# Substitutions in a minibinder against aspartate ammonia-lyase

The starting design was a 65-residue, three-helix minibinder that lay against aspartate ammonia-lyase from Pseudomonadota mainly through its second and third helices and the loop between them. All structures and binding changes described here are computed predictions, not observations.

Target sequence: MASQKEKYHKGMSGEYAVASELHRRLISASVTYGNYKSADVIAFSDKSEKSVIIEVKTTSKNKWVVGSSKLPPPSQKPWVFVHMPEDLNACPRFFVFTQSELHDLLEPIENEYYRKFKEKHGEDYGSRAGVVNLNLKQALPFENKWKTLLSQLAG

Starting binder sequence: MSDDYTPEQRRQYEAYVEEFEEWVEDGDADPDLLEEFKDWIEDVIDEGLVPDPVAVVFNFLVDQQ

On binder helix 2, Glu42, Asp43, Asp46 and Glu47 paired with the target's Lys7, Lys61 and Lys57, while Trp40 rested on target Lys63, Val131 and Asn133. The following loop ran along target residues 128–131. Helix 3 set Phe58 and Val62 against the target helix bearing Tyr113, Lys116, Phe117 and Lys120.

Each variant was compared with its parent, the best design up to that point. All substitutions were in the binder.

## Glu42→Ala/Val62→Ala

Predicted affinity fell sharply with Glu42→Ala/Val62→Ala. Glu42 had touched target Met1 and formed a salt bridge with Lys7, and Val62 had lain against target Tyr113 and Lys116. Alanine offers no charge and little surface, but the variant could not be placed reliably, and neither truncation could be singled out.

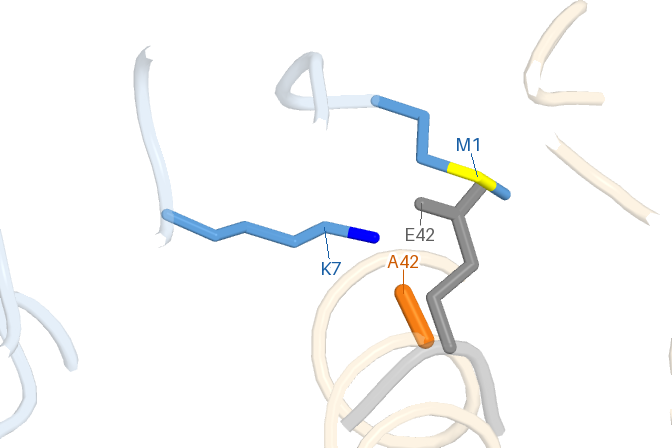
Glu42→Ala beside target Met1 and Lys7, with the old side chain gray, the new one orange and target residues blue. Throughout, dashed lines are the polar contacts of just the one model drawn; only those that persist from model to model count as bonds in the text.

## Phe58→Trp

Phe58→Trp was predicted to diminish binding. Tryptophan kept phenylalanine's contacts with target Tyr113, Lys116, Phe117 and Lys120 and added a hydrogen bond to the Tyr113 backbone. The contacts therefore did not explain the decline, although the larger ring may have fitted awkwardly between the two helices.

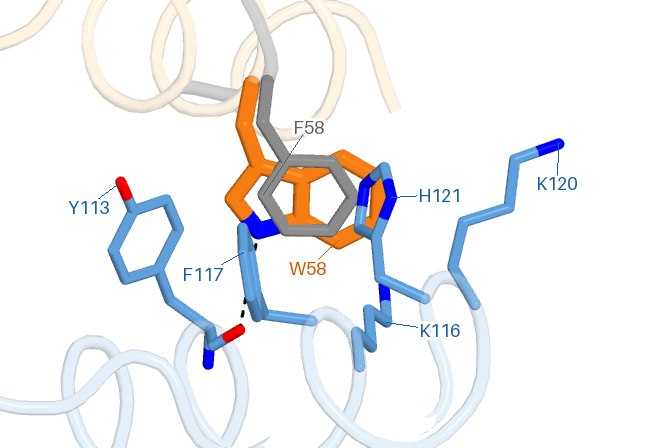
Phe58→Trp with target Tyr113, Lys116, Phe117, Lys120 and His121.

## Leu49→Met

The Leu49→Met variant was inferior by the score. From the loop after helix 2, leucine had covered target Gly67, Ser68 and Val131; methionine also reached Val65. The extra reach did not pay, perhaps because a flexible chain costs more to order than a compact, branched one.

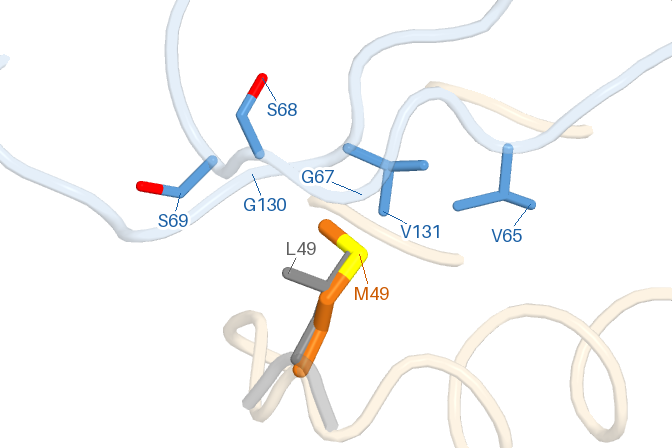
Leu49→Met with target Val65, Gly67, Ser68 and Val131.

## Asp4→Tyr/Pro51→Met

Asp4→Tyr/Pro51→Met was expected to reduce affinity greatly. Near the binder's N-terminus, Asp4 had hydrogen-bonded to the backbone of target Gln4, while Pro51 had sat on target Gly130. No dependable binding arrangement emerged. Losing proline may have loosened the interface loop, though tyrosine could also have contributed.

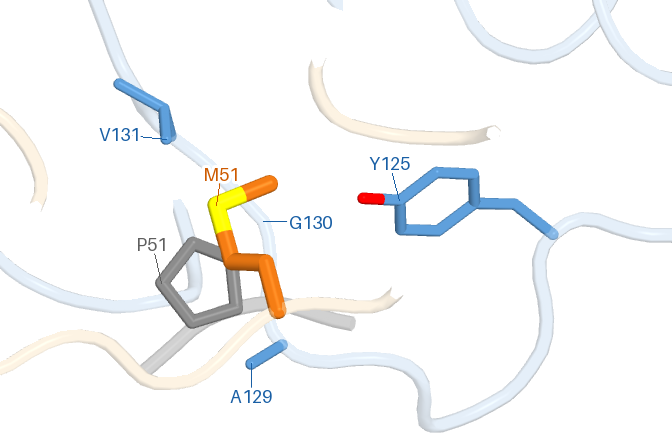
Pro51→Met with target Tyr125, Ala129, Gly130 and Val131.

## Tyr5→Asp

Tyr5→Asp left predicted affinity essentially unchanged. Tyrosine had only grazed target Gln4 and Lys7, and aspartate made a hydrogen bond to Gln4. Such a peripheral bond probably gained little over hydration. The starting design remained the parent.

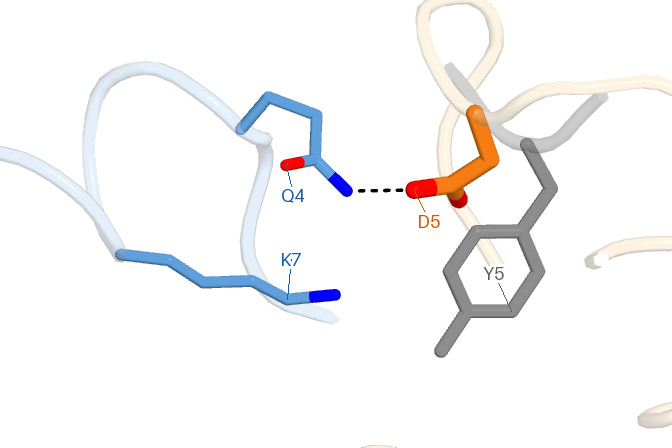
Tyr5→Asp with target Gln4 and Lys7.

## Trp23→Tyr/Phe58→Thr

Predicted affinity rose with Trp23→Tyr/Phe58→Thr, which became the parent. In helix 1, Trp23 had leaned on target Lys120 and His121, whereas tyrosine just brushed Lys116. Thr58 met target Glu112 and Tyr113, a smaller patch than phenylalanine had covered.

The binder shifted: its Glu19 and Glu22 replaced Asp28 as partners of target Lys120, its Glu36 paired with target Lys63, and its Glu42 left target Lys7. Less bulk may have allowed better seating, but neither substitution was tested alone.

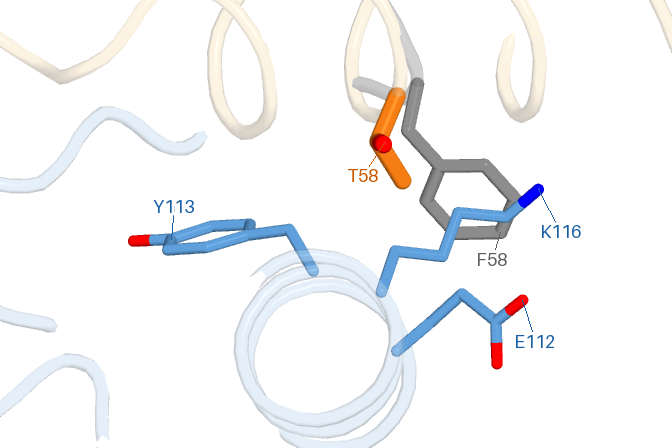
Phe58→Thr with target Glu112, Tyr113 and Lys116, the old binder laid onto the new pose.

## Asp39→Thr/Asp52→Tyr

Asp39→Thr/Asp52→Tyr was far inferior by the score. In helix 2, Thr39 kept a backbone hydrogen bond to target Lys61 but lost the salt bridge. Loop residue Asp52 had lain against target Phe117 and Tyr125; tyrosine instead met Arg128 and the Ala129 backbone. Binder Glu19 and Glu22 also let go of target Lys120. Removing two acids opposite a basic surface was a plausible cause.

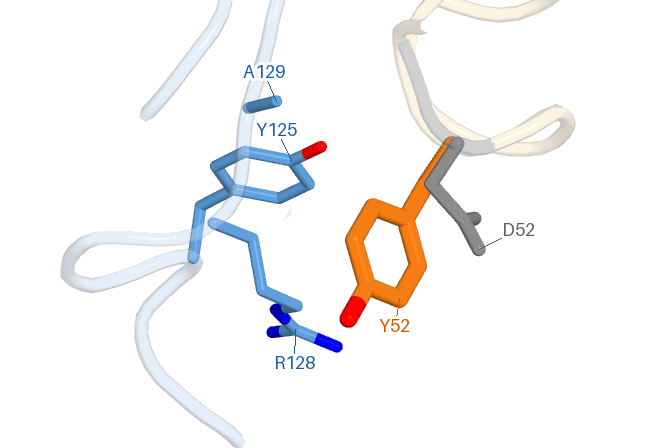
Asp52→Tyr with target Tyr125, Arg128 and Ala129, the old binder laid onto the new pose.

## Asp43→Gln

Asp43→Gln had no clear effect on predicted binding and was not kept. The salt bridge to target Lys61 gave way to glancing contacts with Thr59, Lys61, Lys63 and Val65. That bridge appeared dispensable, possibly because binder Asp39 offered another negative charge nearby.

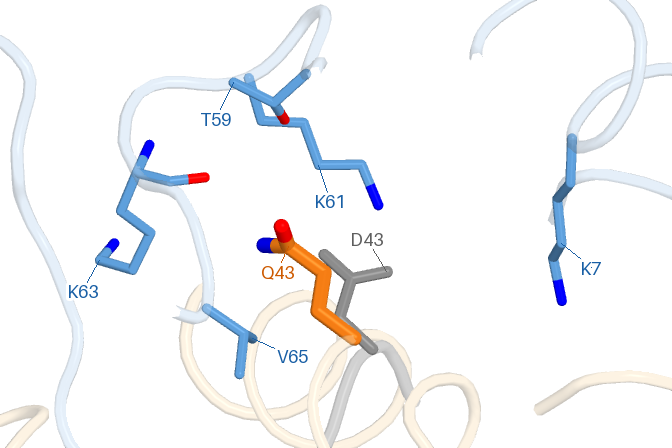
Asp43→Gln with target Thr59, Lys61, Lys63 and Val65.

## Asp52→Met

On its own, Asp52→Met was predicted to diminish binding severely. Methionine lay against target Arg128, giving up the contacts with Phe117 and Tyr125, including a backbone hydrogen bond. Binder Glu19, Glu22 and Glu36 lost their salt bridges too, suggesting that a short, polar residue here helped position the whole binder.

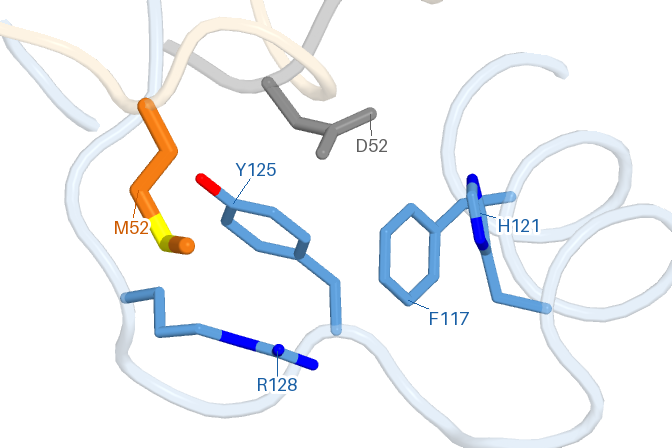
Asp52→Met with target Phe117, His121, Tyr125 and Arg128.

## Asp43→Ser/Glu47→Trp

Predicted affinity dropped steeply for Asp43→Ser/Glu47→Trp. Serine lost the bridge to target Lys61. Tryptophan extended glutamate's contact with target Val65 to Lys57 and Gly67, while binder Leu49 came off Gly67. Since glutamine had been tolerated at position 43, the bulky indole was the likelier cause, though this was not isolated.

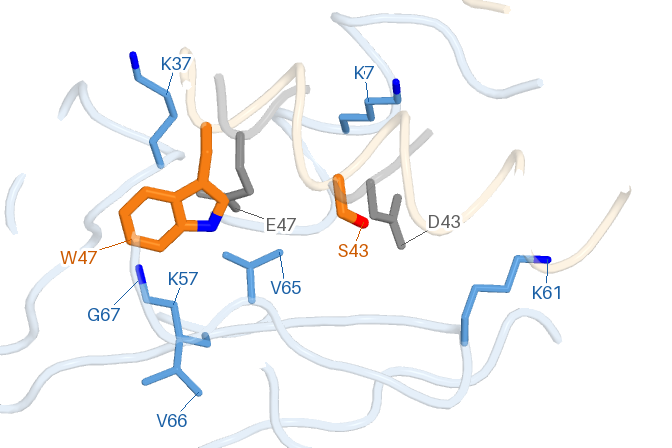
Asp43→Ser/Glu47→Trp with target Lys57, Lys61, Val65 and Gly67.

## Val44→Thr/Asp52→Lys

The Val44→Thr/Asp52→Lys variant was much inferior by the score, and its placement was uncertain. In helix 2, Val44 had made a nonpolar contact with target Val131, where threonine would introduce a hydroxyl. Lysine reversed the charge of Asp52 near target Arg128. Either could have been costly.

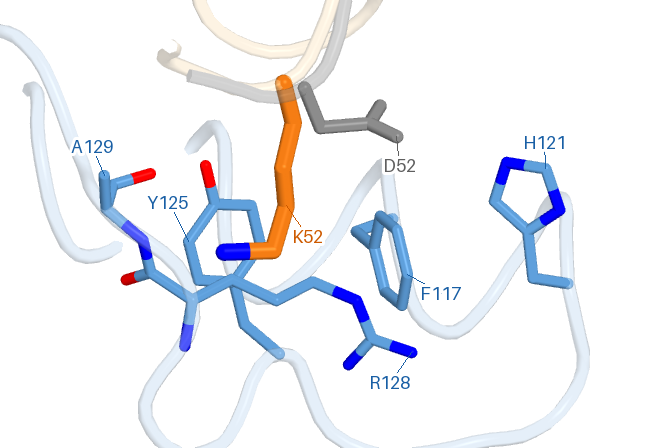
Asp52→Lys with target Phe117, Tyr125 and Arg128, the variant laid onto the parent's pose.

## Trp40→Tyr/Thr58→Trp

Trp40→Tyr/Thr58→Trp was expected to reduce affinity substantially. Tyr40 kept its contacts with target Lys63 and Asn133 and hydrogen-bonded to the latter. Trp58 spread along the target helix from Tyr113 to His121, while binder Glu19, Glu22 and Glu36 lost their salt bridges. This agreed with the earlier penalty for tryptophan at position 58, although Tyr40 may have added to it.

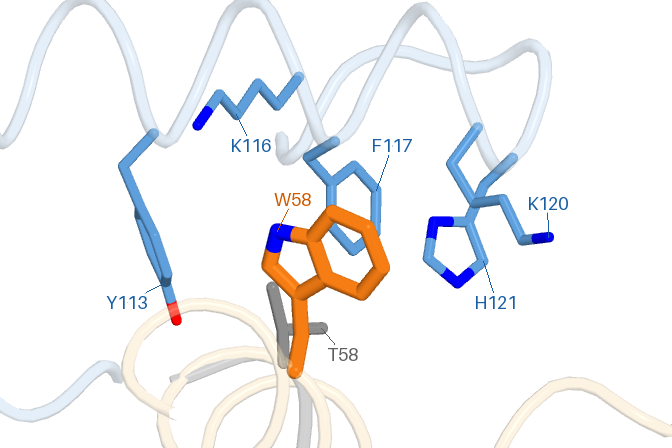
Thr58→Trp with target Tyr113, Lys116, Phe117, Lys120 and His121, the old binder laid onto the new pose.

## Glu19→Ala

Glu19→Ala was predicted to boost binding and joined Tyr23 and Thr58 in the new parent. It removed a salt bridge from helix 1 to target Lys120, and alanine made no lasting contact. Binder Glu22 and Glu36 also lost their bridges, but Tyr23 settled onto target Lys120 and His121, hydrogen-bonding to the histidine. Binder Asp26 and Asp28 now paired with Lys120. The benefit seemed indirect, arising from a reseated binder and perhaps from alanine's preference for helices.

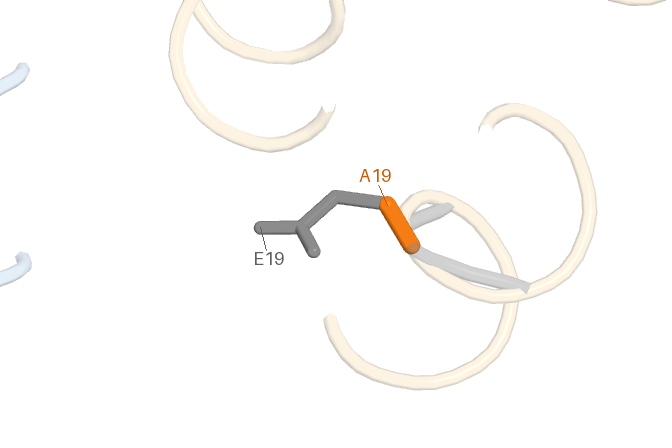
Glu19→Ala, the old binder laid onto the new pose, with no target residue close enough to be drawn.

## Asp63→Ile

With Asp63→Ile, predicted affinity fell a long way. Near the end of helix 3, aspartate had hydrogen-bonded to target Tyr113 and Asn133; isoleucine merely touched Asn133. A hydrocarbon side chain cannot satisfy these polar groups, which probably accounted for the loss.

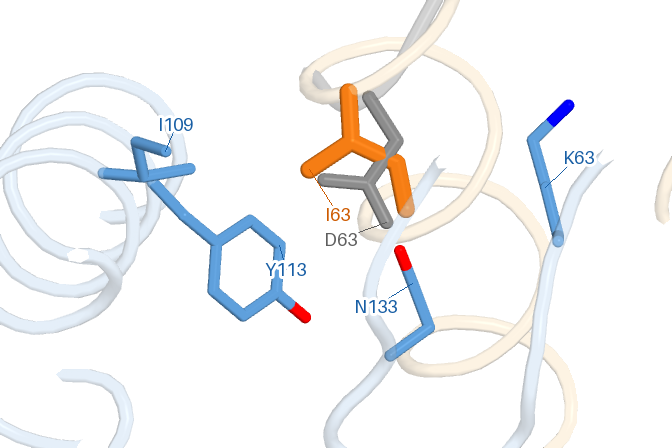
Asp63→Ile with target Lys63, Ile109, Tyr113 and Asn133.

## Asp28→Met/Asp52→Glu

Asp28→Met/Asp52→Glu was markedly inferior by the score. Met28, in the loop after helix 1, still touched target Lys120, but both its own salt bridge and that of binder Asp26 disappeared. Glu52 kept aspartate's contacts in this parent, with target Arg128 and the Ala129 backbone, and added a bridge to Arg128. Either the lost pairing with Lys120 or the longer chain at position 52 may have outweighed that gain.

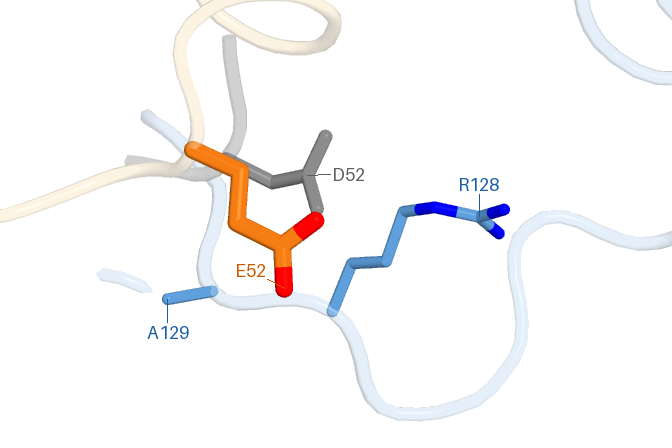
Asp52→Glu with target Arg128 and Ala129.

## Asp46→Glu/Glu47→Tyr

Asp46→Glu/Glu47→Tyr was predicted to diminish binding greatly, and no reliable complex was obtained. Asp46 had paired with target Lys7, and Glu47 with Lys57 while resting on Val65. The first substitution preserved charge, so suspicion again fell on an aromatic at position 47, without proof.

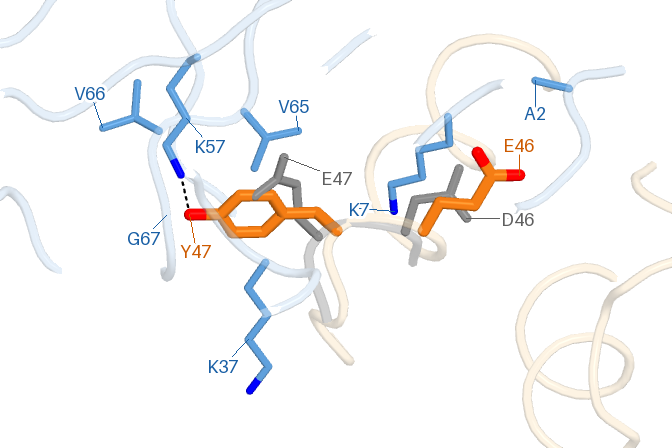
Asp46→Glu/Glu47→Tyr with target Lys7, Lys57, Val65 and Gly67.

## Asp4→Thr

Predicted affinity held level with Asp4→Thr, which was not adopted. Threonine lost the hydrogen bond to the backbone of target Gln4 and scarcely reached that residue, suggesting that this terminal contact mattered little.

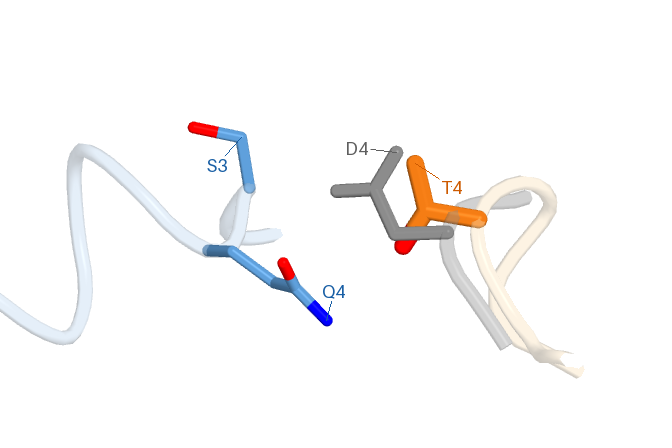
Asp4→Thr with target Ser3 and Gln4.

## Resulting design

The best design overall carried Glu19→Ala/Trp23→Tyr/Phe58→Thr. It was far superior to the start by the score, and its interface was predicted with confidence.

Final binder sequence: MSDDYTPEQRRQYEAYVEAFEEYVEDGDADPDLLEEFKDWIEDVIDEGLVPDPVAVVTNFLVDQQ

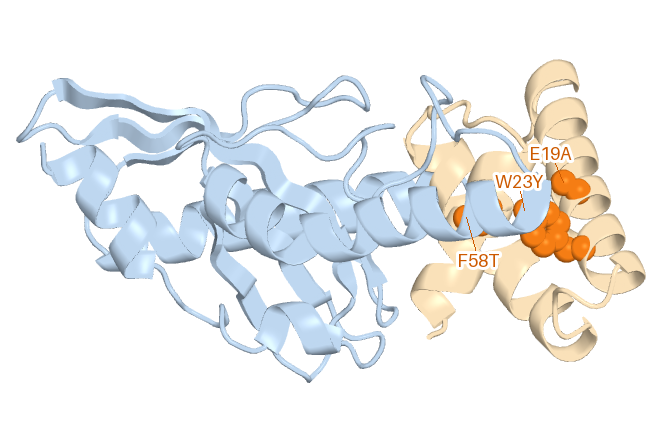
The final complex, with the target pale blue, the binder pale orange and the side chains that differ from the start as orange spheres.

## What this target wants

The predictions favored an acidic binder face around a compact nonpolar patch. Binder Asp26 and Asp28 met target Lys120, while Asp39 and Asp43 met Lys61, Asp46 met Lys7 and Glu47 met Lys57. Binder Trp40, Val44, Leu49 and Pro51 covered the surface around target Val131 and Gly67, and Val62 lay on Tyr113. The best-supported individual preferences were aspartate at position 52 beside target Arg128, a hydrogen-bonding aspartate at 63 for target Tyr113 and Asn133, and leucine over methionine at 49.

Against the target helix, the predictions favored modest size: threonine at binder position 58 together with tyrosine at 23, and alanine at 19. They argued against tryptophan at 58, hydrophobic replacements at 52 or 63 and, from paired substitutions only, aromatics at 47. Positions 4, 5 and 43 tolerated the polar replacements tried singly. Extra contacts alone were a poor guide to predicted affinity.